The target is aspartyl-tRNA synthetase from Enterobacteriaceae, possibly a single domain of it: MTFAEAERRYGSDKPDLRNPMELVDVADLLKSVEFAVFAGPANDPKGRVAALRVPGGAQLSRKQIDDYGNFVKIYGAKGLAYIKVNDRAKGLDGINSPVAKFLTADIVDAILERTGAQNGDMIFFGADNKKVVADALGARCV
The starting binder is a nanobody: QVQLVESGGGLVQAGGSLRLSCAASGSIASVDFIGWYRQAPGKQRELVAAILMGGMLDYADSVKGRFTLSRDNAKNTVYLQMNSLKPEDTAVYYCNVWRGRDYWGQGTQVTVSS

Here is the predicted structure of the unmutated complex.
Amino acid sequence: MTFAEAERRYGSDKPDLRNPMELVDVADLLKSVEFAVFAGPANDPKGRVAALRVPGGAQLSRKQIDDYGNFVKIYGAKGLAYIKVNDRAKGLDGINSPVAKFLTADIVDAILERTGAQNGDMIFFGADNKKVVADALGARCV
Amino acid sequence: QVQLVESGGGLVQAGGSLRLSCAASGSIASVDFIGWYRQAPGKQRELVAAILMGGMLDYADSVKGRFTLSRDNAKNTVYLQMNSLKPEDTAVYYCNVWRGRDYWGQGTQVTVSS
């Protein structure tokens, strides 16, 4: 369920339990990667690494991607990494990402499954403490 | 296509400093990953420092506090300032930029003598 879909169905008066279904936790998958932006927060008890699936996001323009990065910085989050999903069936070989070189096929497969990402989607990542990640990714979704 | 040319390597005594430059043939303002890697003889290439989308900086533990990564978007150039150099820093240093795919320079040799 996308954030936009949840807003459409439930409105603003529904109880807000800080719905974790819109942000997918992936820290457990990233503890051992040789990329401290992920591994640091993944191994920190107060840290969080979260993924946000954007359906159809592979069609975002360069400017739209840059604008998203700028929003995240306003909230103090560590930089945004992303995965474009070109061919889900190929796993690691079917994605395009500036950080794919730090990921294994098994890690990519697990991320794709947990997020439910499909061809044409984009996955954005936030990494920092739990509050910062929720605010940065939640604000982009809102 | 992006072409990358590293410069600034050389021989330096331990405790010294070097500044590496990486000149890009195109704009680096919109790239989503800029990195410096190094490869010592007989070892795998390792990430030394990176700038991610949004300007986040990442450094290997072995160089934190000694190396500083920066960029000059107007000159399409990335810098690695290396201070308090140690013999263990001896390696070929490679510039890396991701723009839809990874692009690599040819490398510049850094040799730190004791």
């Amino acid at each position: 369920m996308t954030f936009a879909e949840a807003e459409r169905r439930y409105g603003s008066d529904k109880p807000d339990l800080r719905n974790p279904m819109e942000l997918v936790d992936v820290a457990d998958l990233l503890k051992s990667v040789e990329f401290a932006v992920f591994a640091g927060p993944a191994n920190d008890p107060k840290g969080r690494v979260a993924a946000l699936r954007v359906p159809g996001g592979a069609q975002l323009s360069r400017k739209q991607i840059d604008d998203y990065g700028n929003f995240v910085k306003i909230y103090g989050a560590k930089g945004l990494a992303y995965i474009k999903v070109n061919d889900r069936a190929k796993g690691l070989d079917g994605i395009n990402s500036p950080v794919a070189k730090f990921l294994t096929a098994d890690i990519v497969d697990a991320i794709l499954e947990r997020t439910g990402a499909q061809n044409g989607d984009m996955i954005f990542f936030g990494a920092d403490n739990k509050k910062v990640v929720a605010d940065a990714l939640g604000a982009r979704c809102v | 296509q992006v072409q990358l040319v590293e410069s600034g390597g050389g021989l330096v005594q331990a405790g010294g400093s070097l500044r590496l430059s990486c000149a890009a043939s195109g704009s680096i303002a919109s790239v989503d990953f800029i990195g410096w890697y190094r490869q010592a003889p007989g070892k795998q290439r390792e990430l030394v420092a990176a700038i991610l989308m949004g300007g986040m900086l990442d450094y290997a533990d072995s160089v934190k506090g000694r190396f500083t990564l920066s960029r000059d978007n107007a000159k399409n150039t990335v810098y690695l300032q290396m201070n308090s150099l140690k013999p263990e820093d001896t390696a070929v240093y490679y510039c890396n930029v991701w723009r839809g795919r990874d692009y690599w320079g040819q490398g510049t040799q850094v040799t730190v003598s004791s």
Structures and binding changes alike are computed, read from how favorably a structure prediction model judges each variant's interface, and nothing here has been measured.

The first change is G54N, in the nanobody's second binding loop, CDR2 (residues are counted straight along each chain). Gly54 has no side chain and only grazes the target's Lys73. The G54N variant's engagement with the target likely remains steady, so the starting design stays the working design. Asn54 does find partners: its side chain hydrogen-bonds to the backbone of the target's Gly69, its backbone hydrogen-bonds to Lys73, and it packs against both residues. Perhaps these polar contacts only repay what Asn54 and the target give up in contact with water.

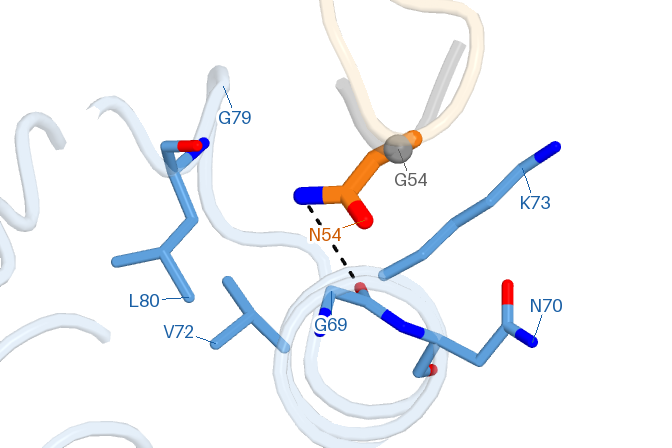
Close-up of G54N, with the old side chain in gray, the new one in orange and target residues, including Gly69 and Lys73, in blue. Only one of the repeated predictions is pictured each time, with dashes for its possible hydrogen bonds; a bond that most other predictions lack is treated as absent in the text.

The next design puts a greasy side chain at the same spot: G54L, again replacing a glycine that only brushes Lys73. Introducing G54L into the binder is predicted to raise its affinity for the target, and it becomes the working design. Leu54 packs against the target's Gly69, Gly79 and Leu80. Nearby, the binder's Met56 gains a backbone-to-backbone hydrogen bond with Lys78, while Met53 loses its packing on Tyr82. A likely reason is that leucine suits a patch offering another leucine and two glycines.

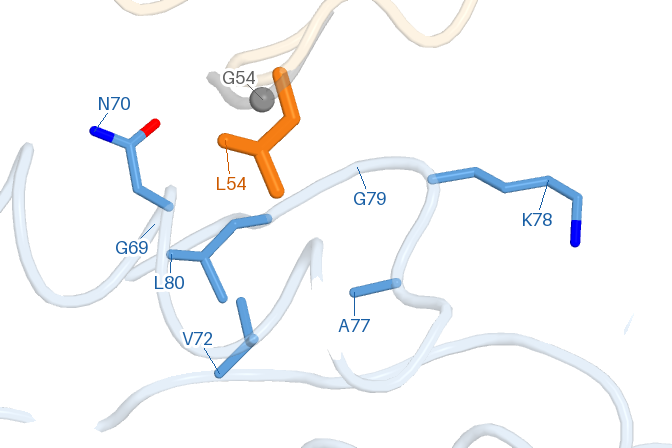
Close-up of G54L beside the target's Gly69, Gly79 and Leu80.

The third design combines L54N/D58I/G100H. Leu54 has the packing just described, Asp58 in CDR2 rests against the target's Val37, and Gly100 in CDR3 uses its backbone to hydrogen-bond to the target's Asn96. As long as L54N/D58I/G100H is included, the binder is expected to underperform the working design by a wide margin, so the changes are dropped. The model gives no reliable placement for the new side chains. Asn54 alone was predicted to be about as good as Gly54, so the size of this fall probably involves the other two changes, though nothing here separates them.

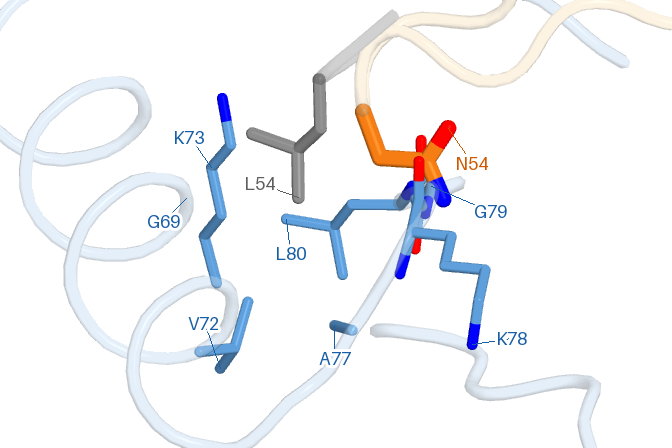
L54N laid onto the earlier design's pose, near the target's Gly69, Gly79 and Leu80.

Now L52F/D58H, both in CDR2. Leu52 packs on the target's Phe35 and Val37, and Asp58 also leans on Val37. The L52F/D58H variant's engagement with the target likely fades badly, and the working design is unchanged. The new contacts can't be read with confidence. Phenylalanine is bulkier than leucine and histidine gives up aspartate's full negative charge; either could hurt, and the pair doesn't show which does.

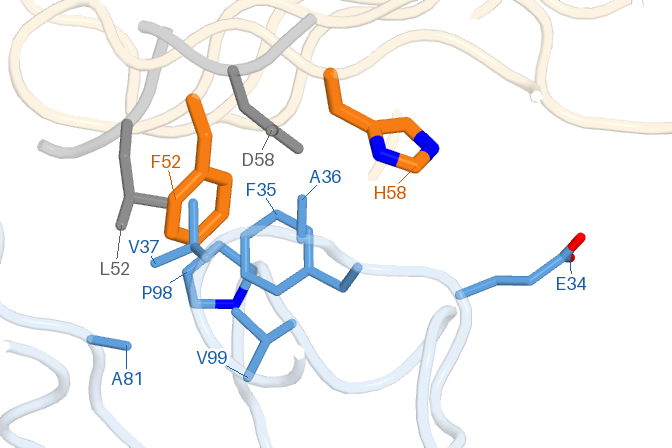
Close-up of L52F/D58H near the target's Phe35, Ala36 and Val37.

S30F/D102L changes two loops at once. Ser30, in CDR1, hydrogen-bonds through its backbone to the target's Arg62. Asp102, in CDR3, packs on the target's Lys101 and forms a salt bridge with it. Introducing S30F/D102L into the binder is predicted to lower its affinity for the target sharply, so neither change is kept. No dependable pose emerges. Leucine has no charge to offer Lys101, which may be part of the loss, but Phe30 could share the blame.

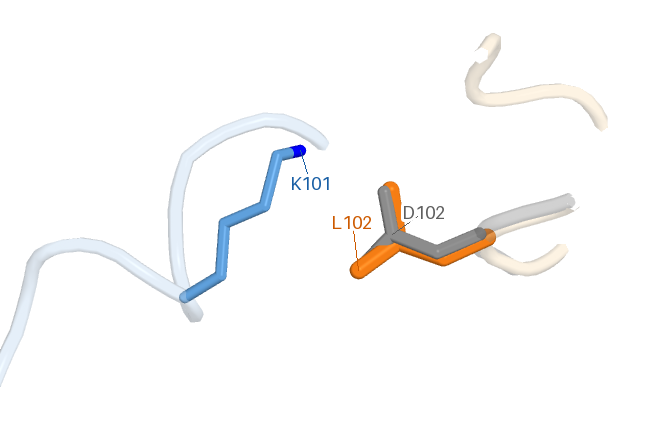
D102L laid onto the earlier design's pose, beside the target's Lys101.

L54F/M56R/D102H touches three contact positions. Leu54 packs on Gly69, Gly79 and Leu80; Met56 packs on Val37, Lys78 and Gly79 and shares a backbone hydrogen bond with Lys78; Asp102 holds Lys101. As long as L54F/M56R/D102H is included, the binder is expected to fall far behind the working design, which stands. The new side chains can't be placed with confidence. One plausible problem is charge, since Arg56 would sit near the target's positive Lys78, but the three effects remain tangled.

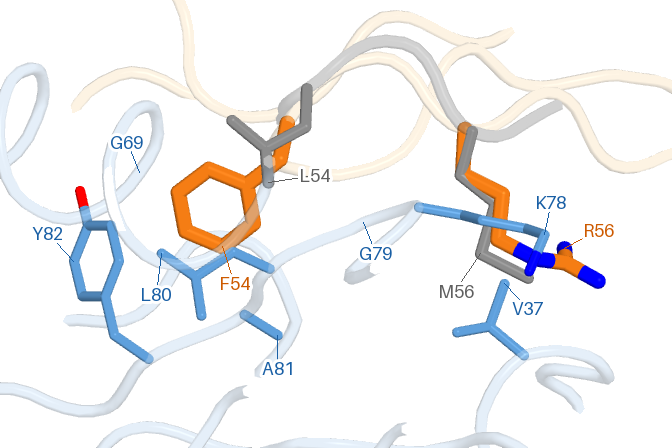
L54F and M56R laid onto the earlier design's pose, near the target's Val37, Gly69, Lys78 and Leu80.

D32S is a single change in CDR1, so its effect can be read cleanly. Asp32 forms a salt bridge with the target's Arg62, hydrogen-bonds to Tyr82, and packs on Tyr82 and Pro98. The D32S variant's engagement with the target likely fades severely, and Asp32 stays. The model no longer settles on a trustworthy pose. Serine is smaller and uncharged, so it can't replace the salt bridge to Arg62, which probably accounts for much of the loss.

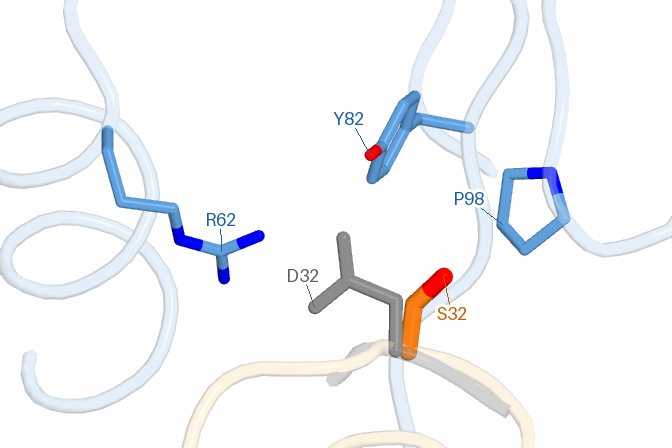
D32S laid onto the earlier design's pose, beside the target's Arg62, Tyr82 and Pro98.

F33D/D102Y pairs a CDR1 change with one in CDR3. Phe33 packs on the target's Phe35, Lys101 and Phe102, while Asp102 bridges to Lys101. Introducing F33D/D102Y into the binder is predicted to lower its affinity for the target by a large amount, and the working design holds. The contacts are again too uncertain to interpret. Asp33 would put a charge against two phenylalanines, and Tyr102 would remove one facing a lysine; both look unfavorable, but they were only tried together.

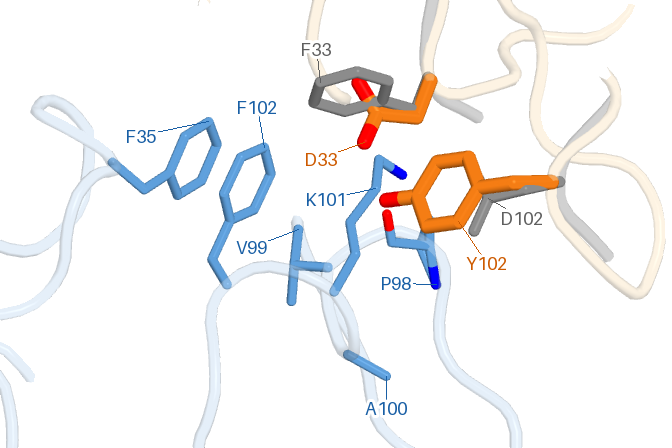
F33D/D102Y laid onto the earlier design's pose, near the target's Phe35, Lys101 and Phe102.

S30N/F33L/I34L reworks CDR1. Ser30 has its backbone hydrogen bond to Arg62, Phe33 has its packing on Phe35, Lys101 and Phe102, and Ile34 has no steady contact with the target. As long as S30N/F33L/I34L is included, the binder is predicted to outbind the previous best, and all three changes are carried forward. Asn30 only skims Arg62 and Asp66, and Leu33 packs on Phe35, Pro98 and Phe102. In CDR2, Leu52 gains Ala81, and Asp58 gains packing on Phe35 and a side-chain hydrogen bond to the backbone of Ala36; Met56 loses Gly79. The smaller Leu33 may let the loops settle closer, but the gain belongs to the trio.

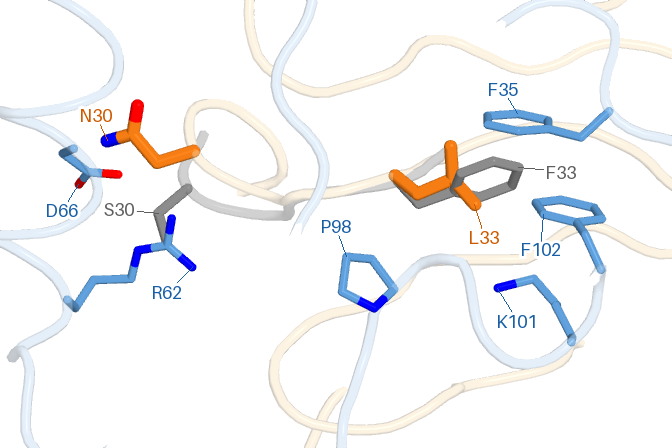
Close-up of S30N/F33L near the target's Phe35, Arg62, Asp66 and Phe102.

L33I/L54M swaps greasy side chains for other greasy ones. In the working design, Leu33 packs on Phe35, Pro98 and Phe102, and Leu54 on Gly69, Gly79 and Leu80. The L33I/L54M variant's engagement with the target likely fades dramatically, so both leucines remain. No confident placement is available, and the contacts don't explain such a large drop between similar side chains. Shape may matter here as well as greasiness.

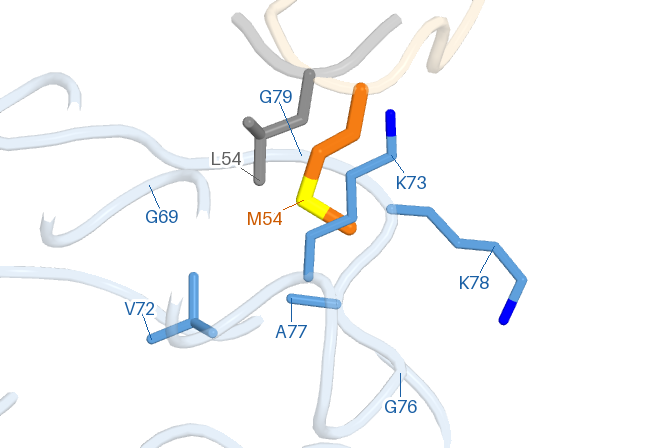
L54M laid onto the earlier design's pose, near the target's Gly69, Lys73 and Gly79.

G55D stands alone, next door to Leu54. Gly55 makes only slight contact with the target's Lys78. Introducing G55D into the binder is predicted to lower its affinity for the target, clearly though not drastically, and Gly55 is retained. Asp55 does form a salt bridge with Lys73, and Met56 regains Gly79. But Leu52 loses Gly79, and Met53 loses both its packing on Ile65 and its backbone hydrogen bond with Leu80. The new charge pair probably doesn't pay for the disturbed neighbors.

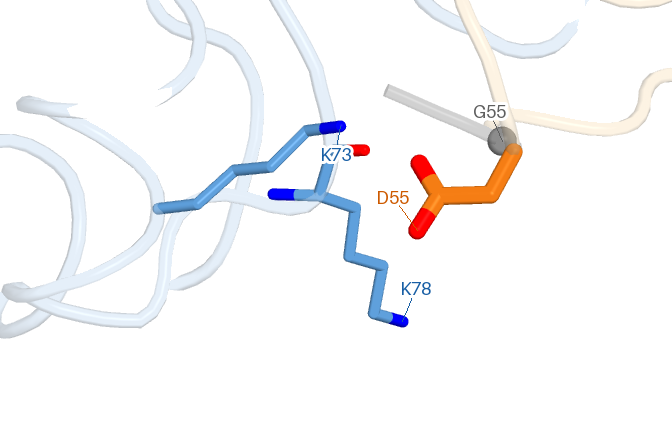
Close-up of G55D beside the target's Lys73 and Lys78.

L33F/L54E restores the original Phe33 and puts an acid at 54, replacing two leucines that pack on the target as before. As long as L33F/L54E is included, the binder is expected to trail the working design by a wide margin, and it is set aside. Phe33 recovers Phe35, Lys101 and Phe102, but Glu54 merely grazes Lys73. Leu52 trades Gly79 and Leu80 for Pro98 and Val99, while Met53 trades Ile65 for Tyr82. A charged side chain is a poor substitute for leucine's packing, though Phe33 may contribute too.

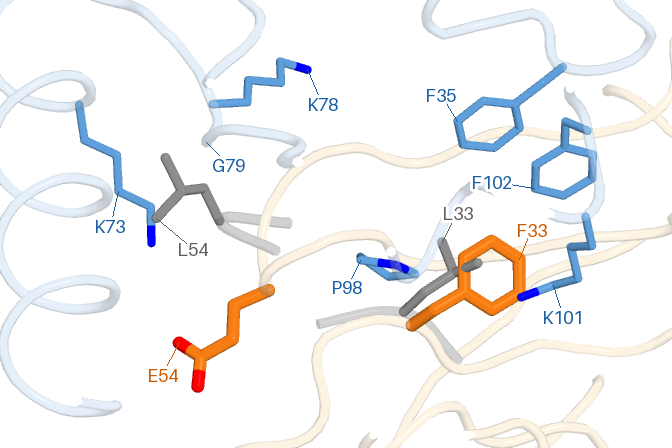
Close-up of L33F/L54E near the target's Phe35, Lys73, Gly79 and Phe102.

L54V/N96D/D102E keeps a greasy residue at 54 and adjusts CDR3. The binder's Asn96 barely reaches the target's Lys101, which Asp102 already bridges; Leu54 packs as before. The L54V/N96D/D102E variant's engagement with the target likely fades heavily, and the working design stays. Asp96 gains a salt bridge with Lys101 and Glu102 keeps one, yet Val54 packs only on Lys73, with a backbone hydrogen bond there. Leu33 loses Pro98, Leu52 loses Phe35, and Met53 loses its backbone bond to Leu80. Valine's shorter side chain may reach too little, but the changes aren't separated.

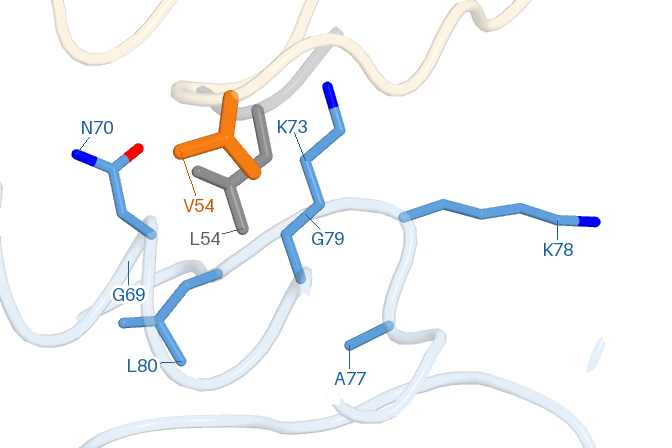
Close-up of L54V near the target's Gly69, Lys73, Gly79 and Leu80.

L33F/L54D/L57I replaces the two packing leucines and Leu57, a CDR2 residue with no steady target contact. Introducing L33F/L54D/L57I into the binder is predicted to lower its affinity for the target greatly, so none is adopted. Asp54 looks busy: it packs on Lys73, Gly79 and Leu80, and its side chain hydrogen-bonds to the backbone of Gly79 and Leu80. Phe33 returns to Phe35, Lys101 and Phe102, and Ile57 still touches nothing. Elsewhere, Leu47 gains Phe35, Leu52 swaps Leu80 and Ala81 for Val37, and Met53 swaps Ile65 for Tyr82. Burying a charge may cost more than those hydrogen bonds return.

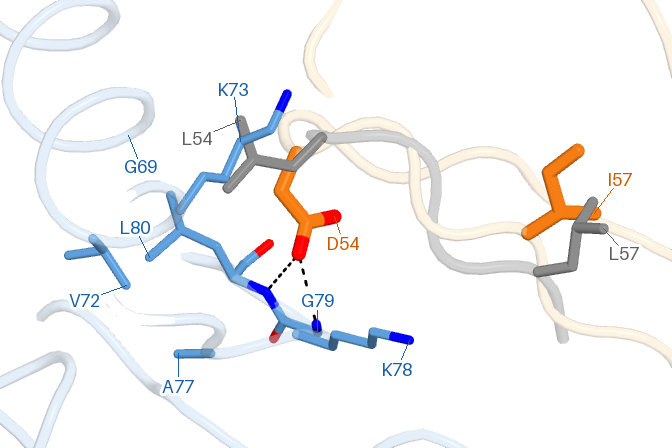
Close-up of L54D/L57I near the target's Gly69, Lys73, Gly79 and Leu80.

V31A/R99L alters one residue in CDR1 and one in CDR3, neither in steady contact with the target. As long as V31A/R99L is included, the binder is predicted to outbind the previous best, and both changes join the working design. Ala31 and Leu99 still don't touch the target, so the contacts don't explain the gain. An effect on the loops themselves is possible, but unproven.

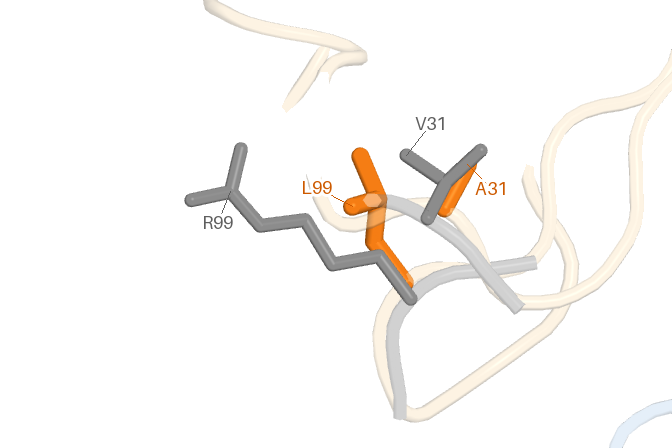
Close-up of V31A/R99L, where no target residue is close enough to be drawn.

N30Y/L54Y brings in two large aromatics. Asn30 just brushes Arg62 and Asp66, and Leu54 packs on Gly69, Gly79 and Leu80. The N30Y/L54Y variant's engagement with the target likely fades a great deal, and the working design is kept. Tyr30 touches no more than Asn30 did. Tyr54 keeps leucine's contacts and adds Lys73, but Leu52 loses Leu80 and Ala81, and Met53 loses Ile65. Tyrosine's bulk may push these neighbors out of place.

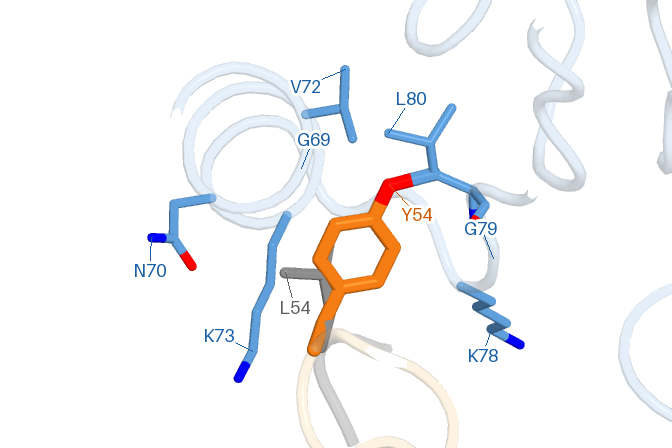
Close-up of L54Y near the target's Gly69, Lys73, Gly79 and Leu80.

The best design overall therefore carries S30N/V31A/F33L/I34L/G54L/R99L, and is predicted to bind far better than the starting nanobody: QVQLVESGGGLVQAGGSLRLSCAASGSIANADLLGWYRQAPGKQRELVAAILMLGMLDYADSVKGRFTLSRDNAKNTVYLQMNSLKPEDTAVYYCNVWLGRDYWGQGTQVTVSS

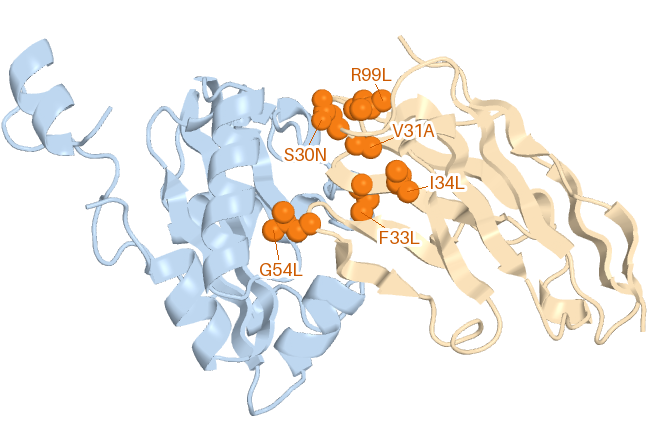
The whole final complex, with the target in pale blue, the binder in pale orange and the side chains that differ from the start as orange spheres.

What does this target want from a binder? At position 54, the predictions favor leucine, which meets Gly69, Gly79 and Leu80. Glycine and asparagine look weaker there, and every other replacement came in a losing combination, so leucine's lead over those is suggestive rather than isolated. Its neighbors matter too: Leu52, Met53 and Met56 form a greasy row along the target, and Gly55 is best left small and uncharged.

Position 32 wants a negative charge for Arg62, the clearest single lesson here. Asp102 plays a similar part with Lys101, though its replacements were never tested alone, and a design that kept this salt bridge through glutamate still fell. Asp58, which reaches the backbone of Ala36 and Val37, also seems worth keeping, with the same caution. Leucine at 33 suits the surface of Phe35, Pro98 and Phe102, but its benefit arrived with two other changes. Trp98, packed on Tyr82 and the loop from Asn96 to Pro98, was never varied, nor was Met53.

The main thing to avoid is chasing the target's lysines with new acids around positions 54 and 55: new polar contacts appear, yet the predictions worsen, often as the neighboring packing shifts. Finally, residues that don't touch the target still deserve attention, since V31A/R99L is predicted to help without any contact to show for it.